Target, phage tail protein X from Pseudomonadota: MSVARAPFPENGITHALQGDTVDLICARFYGRTDGVTEAVLDMNRGLASLGAVLPHGTPVTLPSPRELAPSKPKTINLWD

Starting binder, a 90-residue minibinder: SIVDIMLERYKKVLFKYGYKELVKKGLVEDKELSIVKRAVDNFARSMRGVFEQEAREGELSEEVVDYLAKRNIRQFVYAVKEAVREARAQ

This is the structural model for those sequences.
């Protein structure tokens, strides 16, 4: 089953929903987190320091999909 | 409360593995430990709502807490790197 992604906002800015994380926003708009989470954090200085869960309504600027590196194989640095 | 206990566990796990990763990558020096600890506190504070919900549903456990802390390491490392760069630029 595929899950529909949200359409990109016209001005490139979305606002965090209650309980959002950067990873959830990346999954919602790009369908992945590899190579996307870091790009979003680079574009939004100070966003990472707010913590894992963003305050409701936090503005997040979304990089164009063309600016993102392709998904690459996961490194061996396992989180098990 | 159980939430407070589990938030303390979250901070310990996040610091243990996050600080290890920061040192491994050469991103912090000893003098920047306060920045690391502040980031741990910020991350724990942001997780309170999630932990309260998990507790209400009977699903807050040490295993879940450890998983979430480890899952958050990548963003945590990024947050510290950013804060250290800012502090060093002053």
């Amino acid at each position: 089953m595929s899950v529909a992604r949200a359409p990109f906002p016209e001005n490139g800015i979305t606002h965090a929903l209650q309980g959002d994380t950067v990873d959830l926003i990346c999954a919602r708009f790009y369908g992945r987190t590899d190579g996307v989470t870091e790009a979003v954090l680079d574009m939004n200085r100070g966003l990472a320091s707010l913590g894992a869960v963003l305050p409701h309504g936090t503005p997040v600027t979304l990089p164009s999909p063309r600016e993102l590196a392709p998904s690459k194989p996961k490194t061996i640095n396992l989180w098990d | 409360s159980i939430v407070d206990i589990m938030l303390e566990r979250y901070k310990k796990v996040l610091f243990k593995y996050g600080y290890k990763e920061l040192v491994k990558k050469g991103l912090v020096e000893d003098k920047e430990l306060s920045i690391v600890k502040r980031a741990v506190d910020n991350f724990a504070r942001s997780m309170r709502g999630v932990f309260e919900q998990e507790a209400r549903e009977g699903e807050l456990s040490e295993e879940v807490v450890d998983y979430l802390a480890k899952r958050n390491i990548r963003q945590f490392v990024y947050a510290v790197k950013e804060a250290v760069r800012e502090a060093r630029a002053q």

The site comprised target residues G19 and T21–L24, the stretch from T33 to D42, and a run of loop and short helix from R45 to V53. In the starting design, the binder's helix 2 met the S49–V53 segment through N42, F43 and S46. Its helix 3 reached target E38, L41, D42, G46, A48 and G51 through R74, Q75, Y78, A79 and E82.

All structures and effects on binding were computed, and none was measured. Each variant carried one swap in the parent sequence, meaning the best design up to that point.

## Variant 1: Y10E

In our computational screen, Y10E in helix 1 was predicted to weaken binding. The tyrosine had only grazed target A52, yet the glutamate variant could not be placed reliably on the target. So slight a contact did not explain the loss, and the ring may have helped support the binder's own fold. The parent sequence was kept.

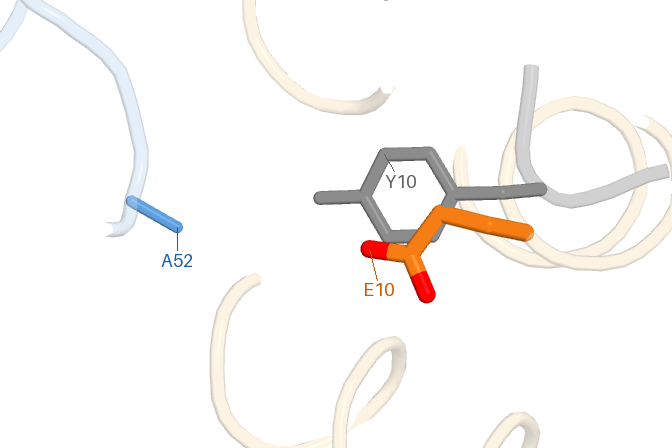
Y10E is shown near target A52, with the old side chain in gray, the new one in orange and the target in blue. In every panel, a dashed line is a polar contact in that particular model; a bond that most other predictions lack is treated as absent in the text.

## Variant 2: E82S

With E82S in helix 3, the modelled complex seemed more loosely bound. The glutamate had hydrogen-bonded to the backbone of target G46, whereas the serine variant had no dependable binding position. Serine is shorter and uncharged, so it probably could not reproduce that interaction. E82 stayed.

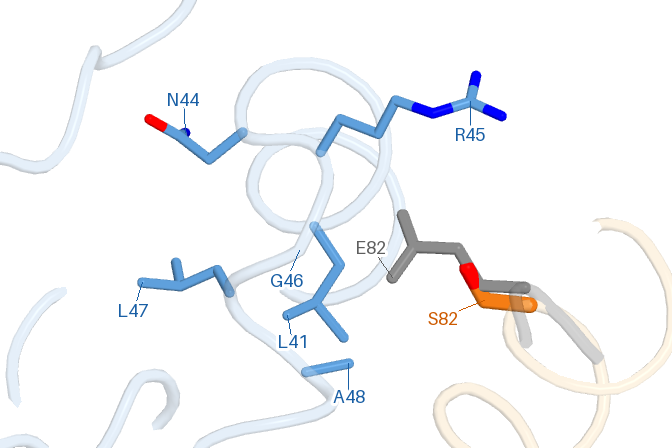
E82S is shown with target L41 and N44–A48.

## Variant 3: S46L

Versus the parent sequence, S46L in helix 2 was predicted to bind far worse. The serine had nestled against target G51 and V53 and hydrogen-bonded to the backbone of A52 and V53. With leucine, the arrangement of the complex became uncertain. Leucine lacks a hydroxyl and adds bulk, either of which could have upset such a close approach to the target's main chain. The swap was dropped.

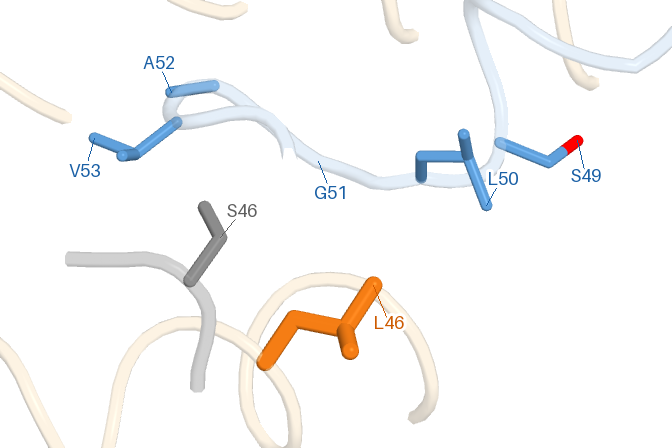
S46L is shown beside target S49–V53.

## Variant 4: Q75M

In comparison to the parent sequence, the binder carrying Q75M in helix 3 showed a predicted gain in affinity. The glutamine had hydrogen-bonded to the backbone of target G51, while methionine lay against V22, L41 and A48. A flexible, nonpolar side chain apparently suited this hydrophobic patch well enough to outweigh the lost bond. This variant became the parent sequence.

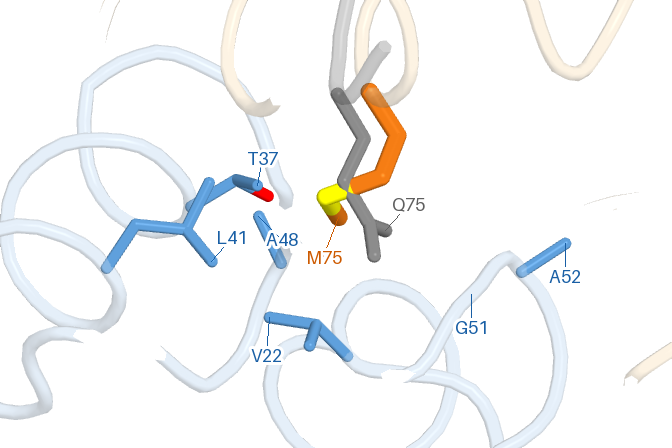
Q75M is shown among target V22, T37, L41, A48, G51 and A52.

## Variant 5: V40I

V40I in helix 2 was predicted to leave binding essentially unchanged. Neither valine nor the slightly larger isoleucine made lasting contact with the target, consistent with a conservative swap away from the interface. V40 was retained.

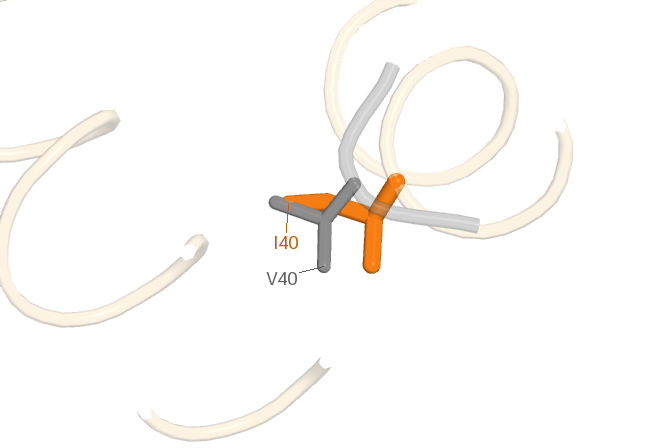
V40I is shown with no target residue close enough to be drawn.

## Variant 6: E82K

With E82K, the modelled complex seemed much more loosely bound. The glutamate's hydrogen bond to the target G46 backbone gave way to a complex with no reliable geometry. Like serine, lysine removed the carboxylate, and it also brought a positive charge near target R45, which may have added repulsion. The swap was rejected.

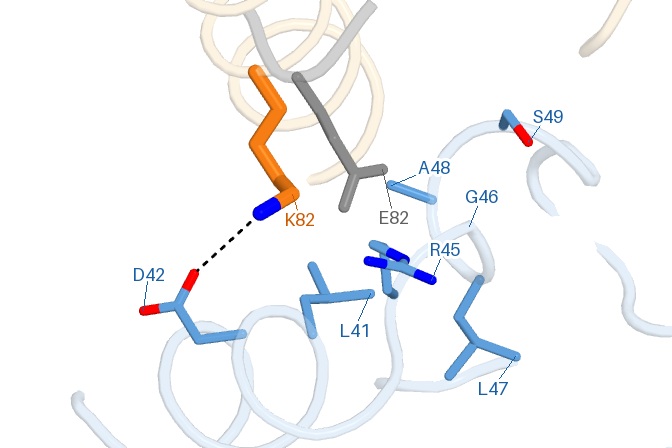
E82K is shown with target L41, D42 and R45–S49.

## Variant 7: Y78W

Versus the parent sequence, Y78W in helix 3 was expected to bind better. The tyrosine had rested on target L41 and A48 and hydrogen-bonded to D42. Tryptophan instead lay along E38, L41 and D42, neighbours on the face of a target helix. Its broader ring probably covered the leucine and the nonpolar stems of the acidic residues well enough to offset the hydrogen bond. Y78W joined Q75M in the parent sequence.

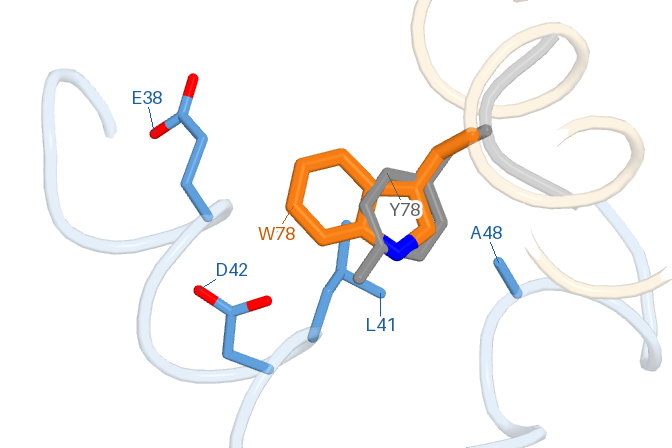
Y78W is shown against target E38, L41, D42 and A48.

## Variant 8: M75R

In comparison to the parent sequence, the binder carrying M75R showed a loss of predicted affinity. Arginine formed a salt bridge with target D23 but gave up the methionine's packing on V22, L41 and A48. As with the original glutamine, a polar interaction appeared to be worth less here than filling the hydrophobic patch. M75 stayed.

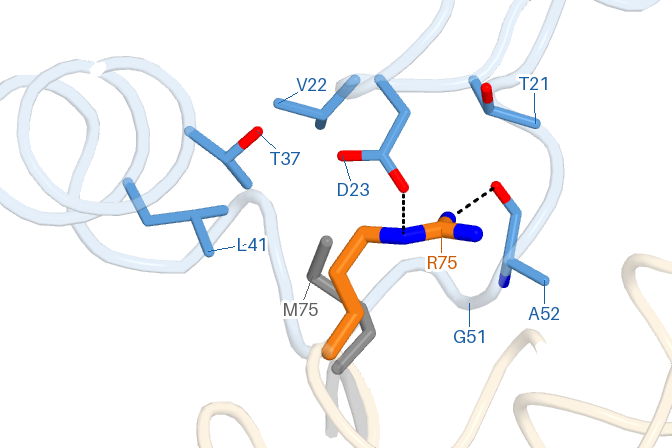
M75R is shown among target T21–D23, T37, L41, G51 and A52.

## Variant 9: M75F

In the screen, M75F was predicted to weaken binding. Phenylalanine kept the contact with target L41, but leaned on D23 and T37 in place of V22 and A48. Hydrophobicity alone was therefore insufficient, and the rigid ring probably could not follow the surface as the flexible methionine did. The parent sequence was unchanged.

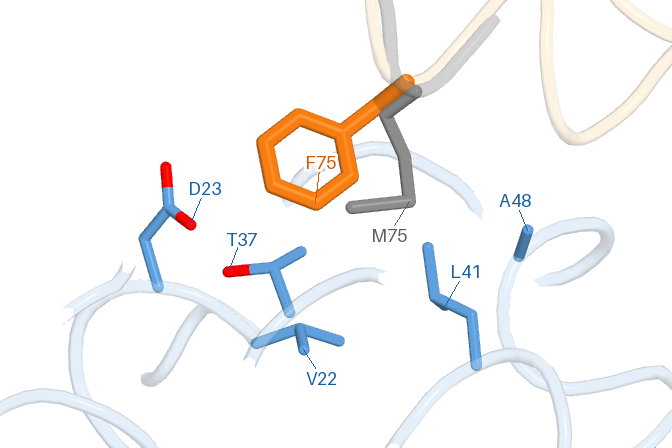
M75F is shown with target V22, D23, T37, L41 and A48.

## Variant 10: A79Y

With A79Y in helix 3, the computed complex seemed far more loosely bound. The alanine had sat directly against target A48, and the tyrosine variant could not be positioned with confidence. Facing alanines let two helices approach closely, which likely left no room for an aromatic ring. A79 was kept.

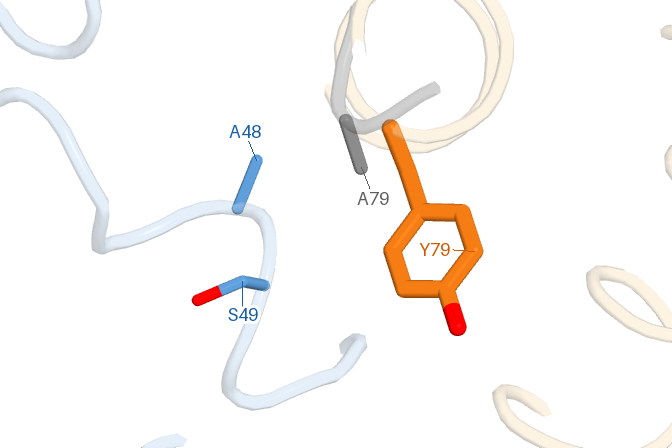
A79Y is shown opposite target A48 and S49.

## Variant 11: E82Y

Versus the parent sequence, E82Y was predicted to bind much worse. Tyrosine lost the hydrogen bond to the target G46 backbone and merely brushed L41 and D42. Other contacts also disappeared: binder N72 with target A52, binder M75 with target A48, and binder W78 with target D42. Together with the serine and lysine results, this suggested that the glutamate helped seat helix 3. The swap was discarded.

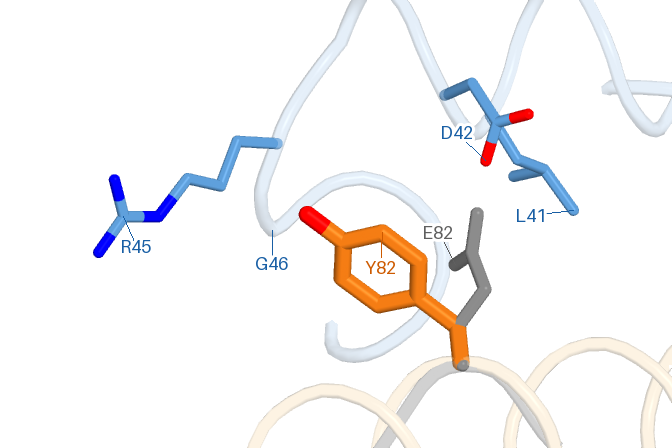
E82Y is shown near target L41, D42, R45 and G46, with the old binder laid onto the new pose.

## Variant 12: N72H

In comparison to the parent sequence, the binder carrying N72H in helix 3 showed a gain in computed affinity. Both side chains packed against target A52, and the differences lay elsewhere. Binder R71 gained a salt bridge with target D23 and packing on L24, and binder R74 gained a hydrogen bond to the target T33 backbone, while binder M75 lost touch with target A48. The imidazole ring may have shifted helix 3 enough to engage the arginines. N72H was carried forward with Q75M and Y78W.

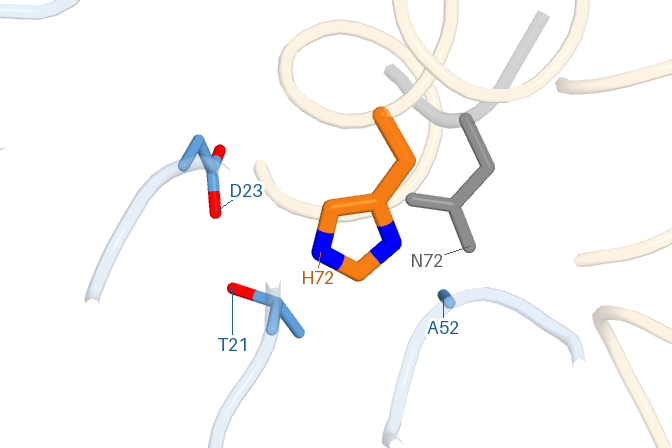
N72H is shown with target T21, D23 and A52.

## Variant 13: Y10I

Y10I was predicted to weaken binding greatly. Isoleucine lost the tyrosine's faint contact with target A52, and the interface rearranged. Binder M75 and W78 gained packing on target A48, and binder E86 paired with target R45. However, binder R71, R74 and M75 lost their respective contacts with target D23, T33 and T21. Since both a charged and a nonpolar replacement had fared poorly, the tyrosine may have helped hold the binder's helices in place. Y10 stayed.

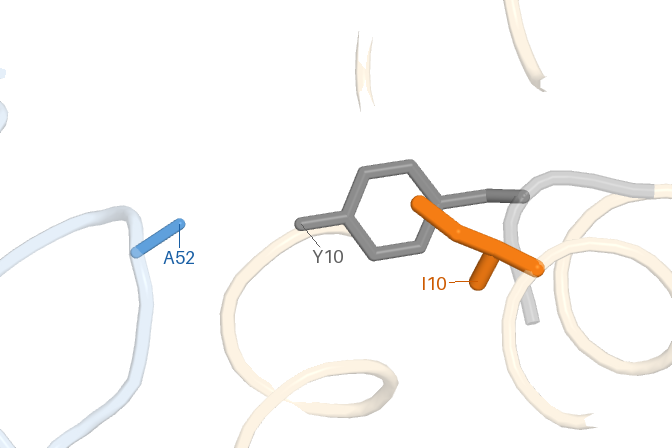
Y10I is shown near target A52.

## Variant 14: V50L

With V50L in helix 2, the modelled complex seemed about as tightly bound as before. The valine had only skimmed target G19 and V53, and leucine made no persistent contact. Binder R74 picked up a salt bridge with target D34, without a net benefit. Position 50 appeared to be peripheral, and the swap was not adopted.

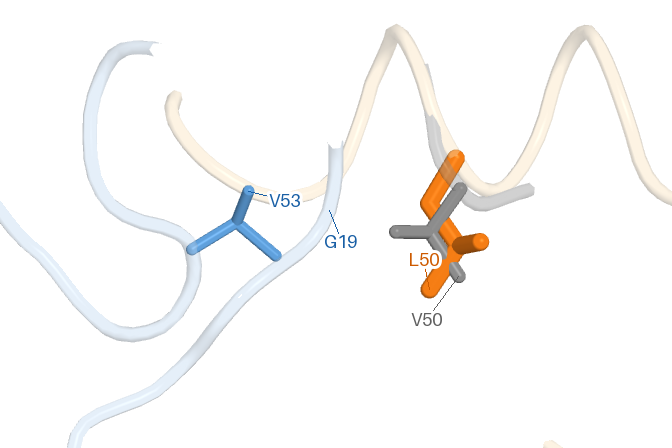
V50L is shown near target G19 and V53.

## Variant 15: A79I

Versus the parent sequence, A79I was expected to bind far worse. Isoleucine still packed on target A48. Binder R74 lost its hydrogen bond to the target T33 backbone and settled against T37 and E38, while binder E82 gained a salt bridge with target R45. As with tyrosine, extra bulk probably disturbed the close fit of helix 3, and the new contacts did not compensate. A79 was retained.

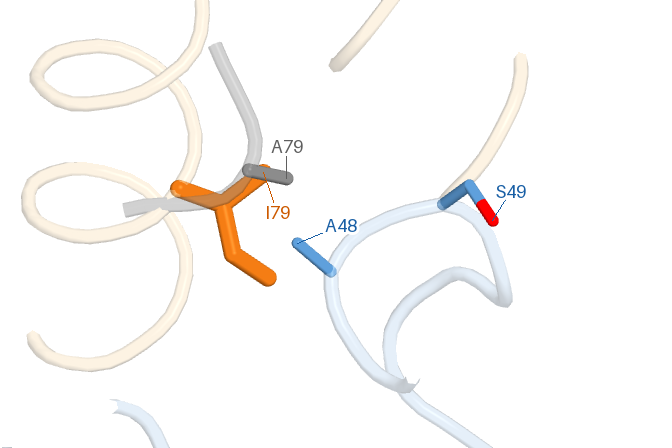
A79I is shown opposite target A48 and S49.

## Variant 16: N42Y

In comparison to the parent sequence, the binder carrying N42Y in helix 2 showed a predicted loss of affinity. The asparagine by then made only glancing contact with target S49 and G51, and tyrosine did the same. These contacts did not account for the decline. N42 was kept.

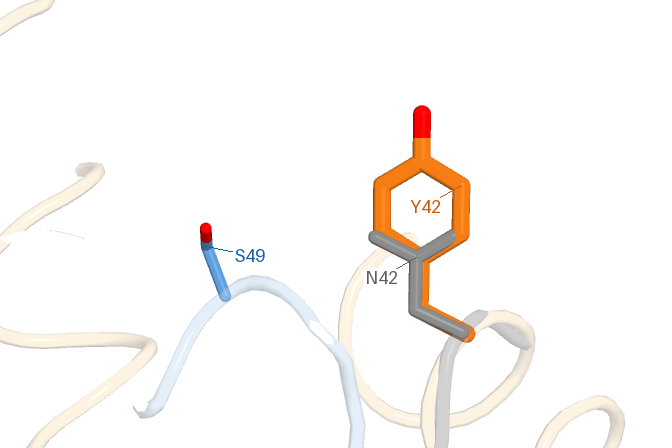
N42Y is shown beside target S49.

## Variant 17: K25S

In our computational screen, K25S in helix 1 was predicted to have little effect on binding. Neither lysine nor serine engaged the target consistently, so the lost charge appeared to matter little. The parent sequence was kept.

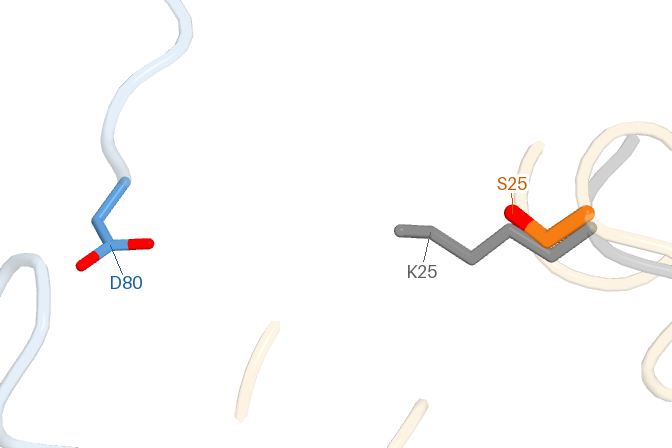
K25S is shown with target D80.

## Resulting design

The best design was variant 12, which combined N72H, Q75M and Y78W. It was predicted to bind far better than the starting design, and its interface was modelled with confidence.

Final binder sequence: SIVDIMLERYKKVLFKYGYKELVKKGLVEDKELSIVKRAVDNFARSMRGVFEQEAREGELSEEVVDYLAKRHIRMFVWAVKEAVREARAQ

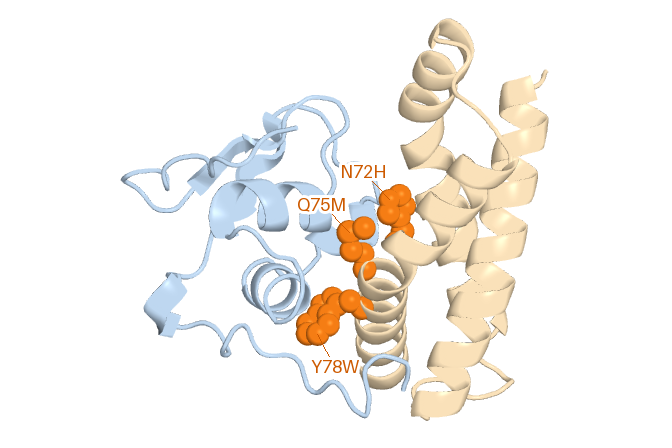
The whole final complex is shown with the target in pale blue, the binder in pale orange and the side chains that differ from the start as orange spheres.

## Preferences of the target

The predictions favored a binder whose helix 3 covered the surface around target L41 with well-fitted nonpolar side chains. Binder position 75 did best with flexible methionine, which finally lay on target T21, V22, D23 and L41. Position 78 did better with tryptophan than tyrosine, spanning target E38, L41 and D42. Histidine at 72, against target A52, was preferred to asparagine. Around this core, binder R71 and R74 paired with target D23 and E38, and on helix 2, F43 rested on target G51 and A52, although these three binder positions were never varied.

The predictions also favored small residues where the chains came closest: serine at binder position 46, bonding to the backbone of target A52 and V53, and alanine at 79, facing target A48. Binder Y10, N42 and E82 were best left alone, even though none was a firm contact in the final model, whereas the swaps at 25, 40 and 50 made little difference. The changes to avoid were added bulk at 46 or 79, a polar or rigid aromatic side chain at 75, and removal of the tyrosine at 10 or the carboxylate at 82. A new salt bridge was not in itself a sign of stronger predicted binding.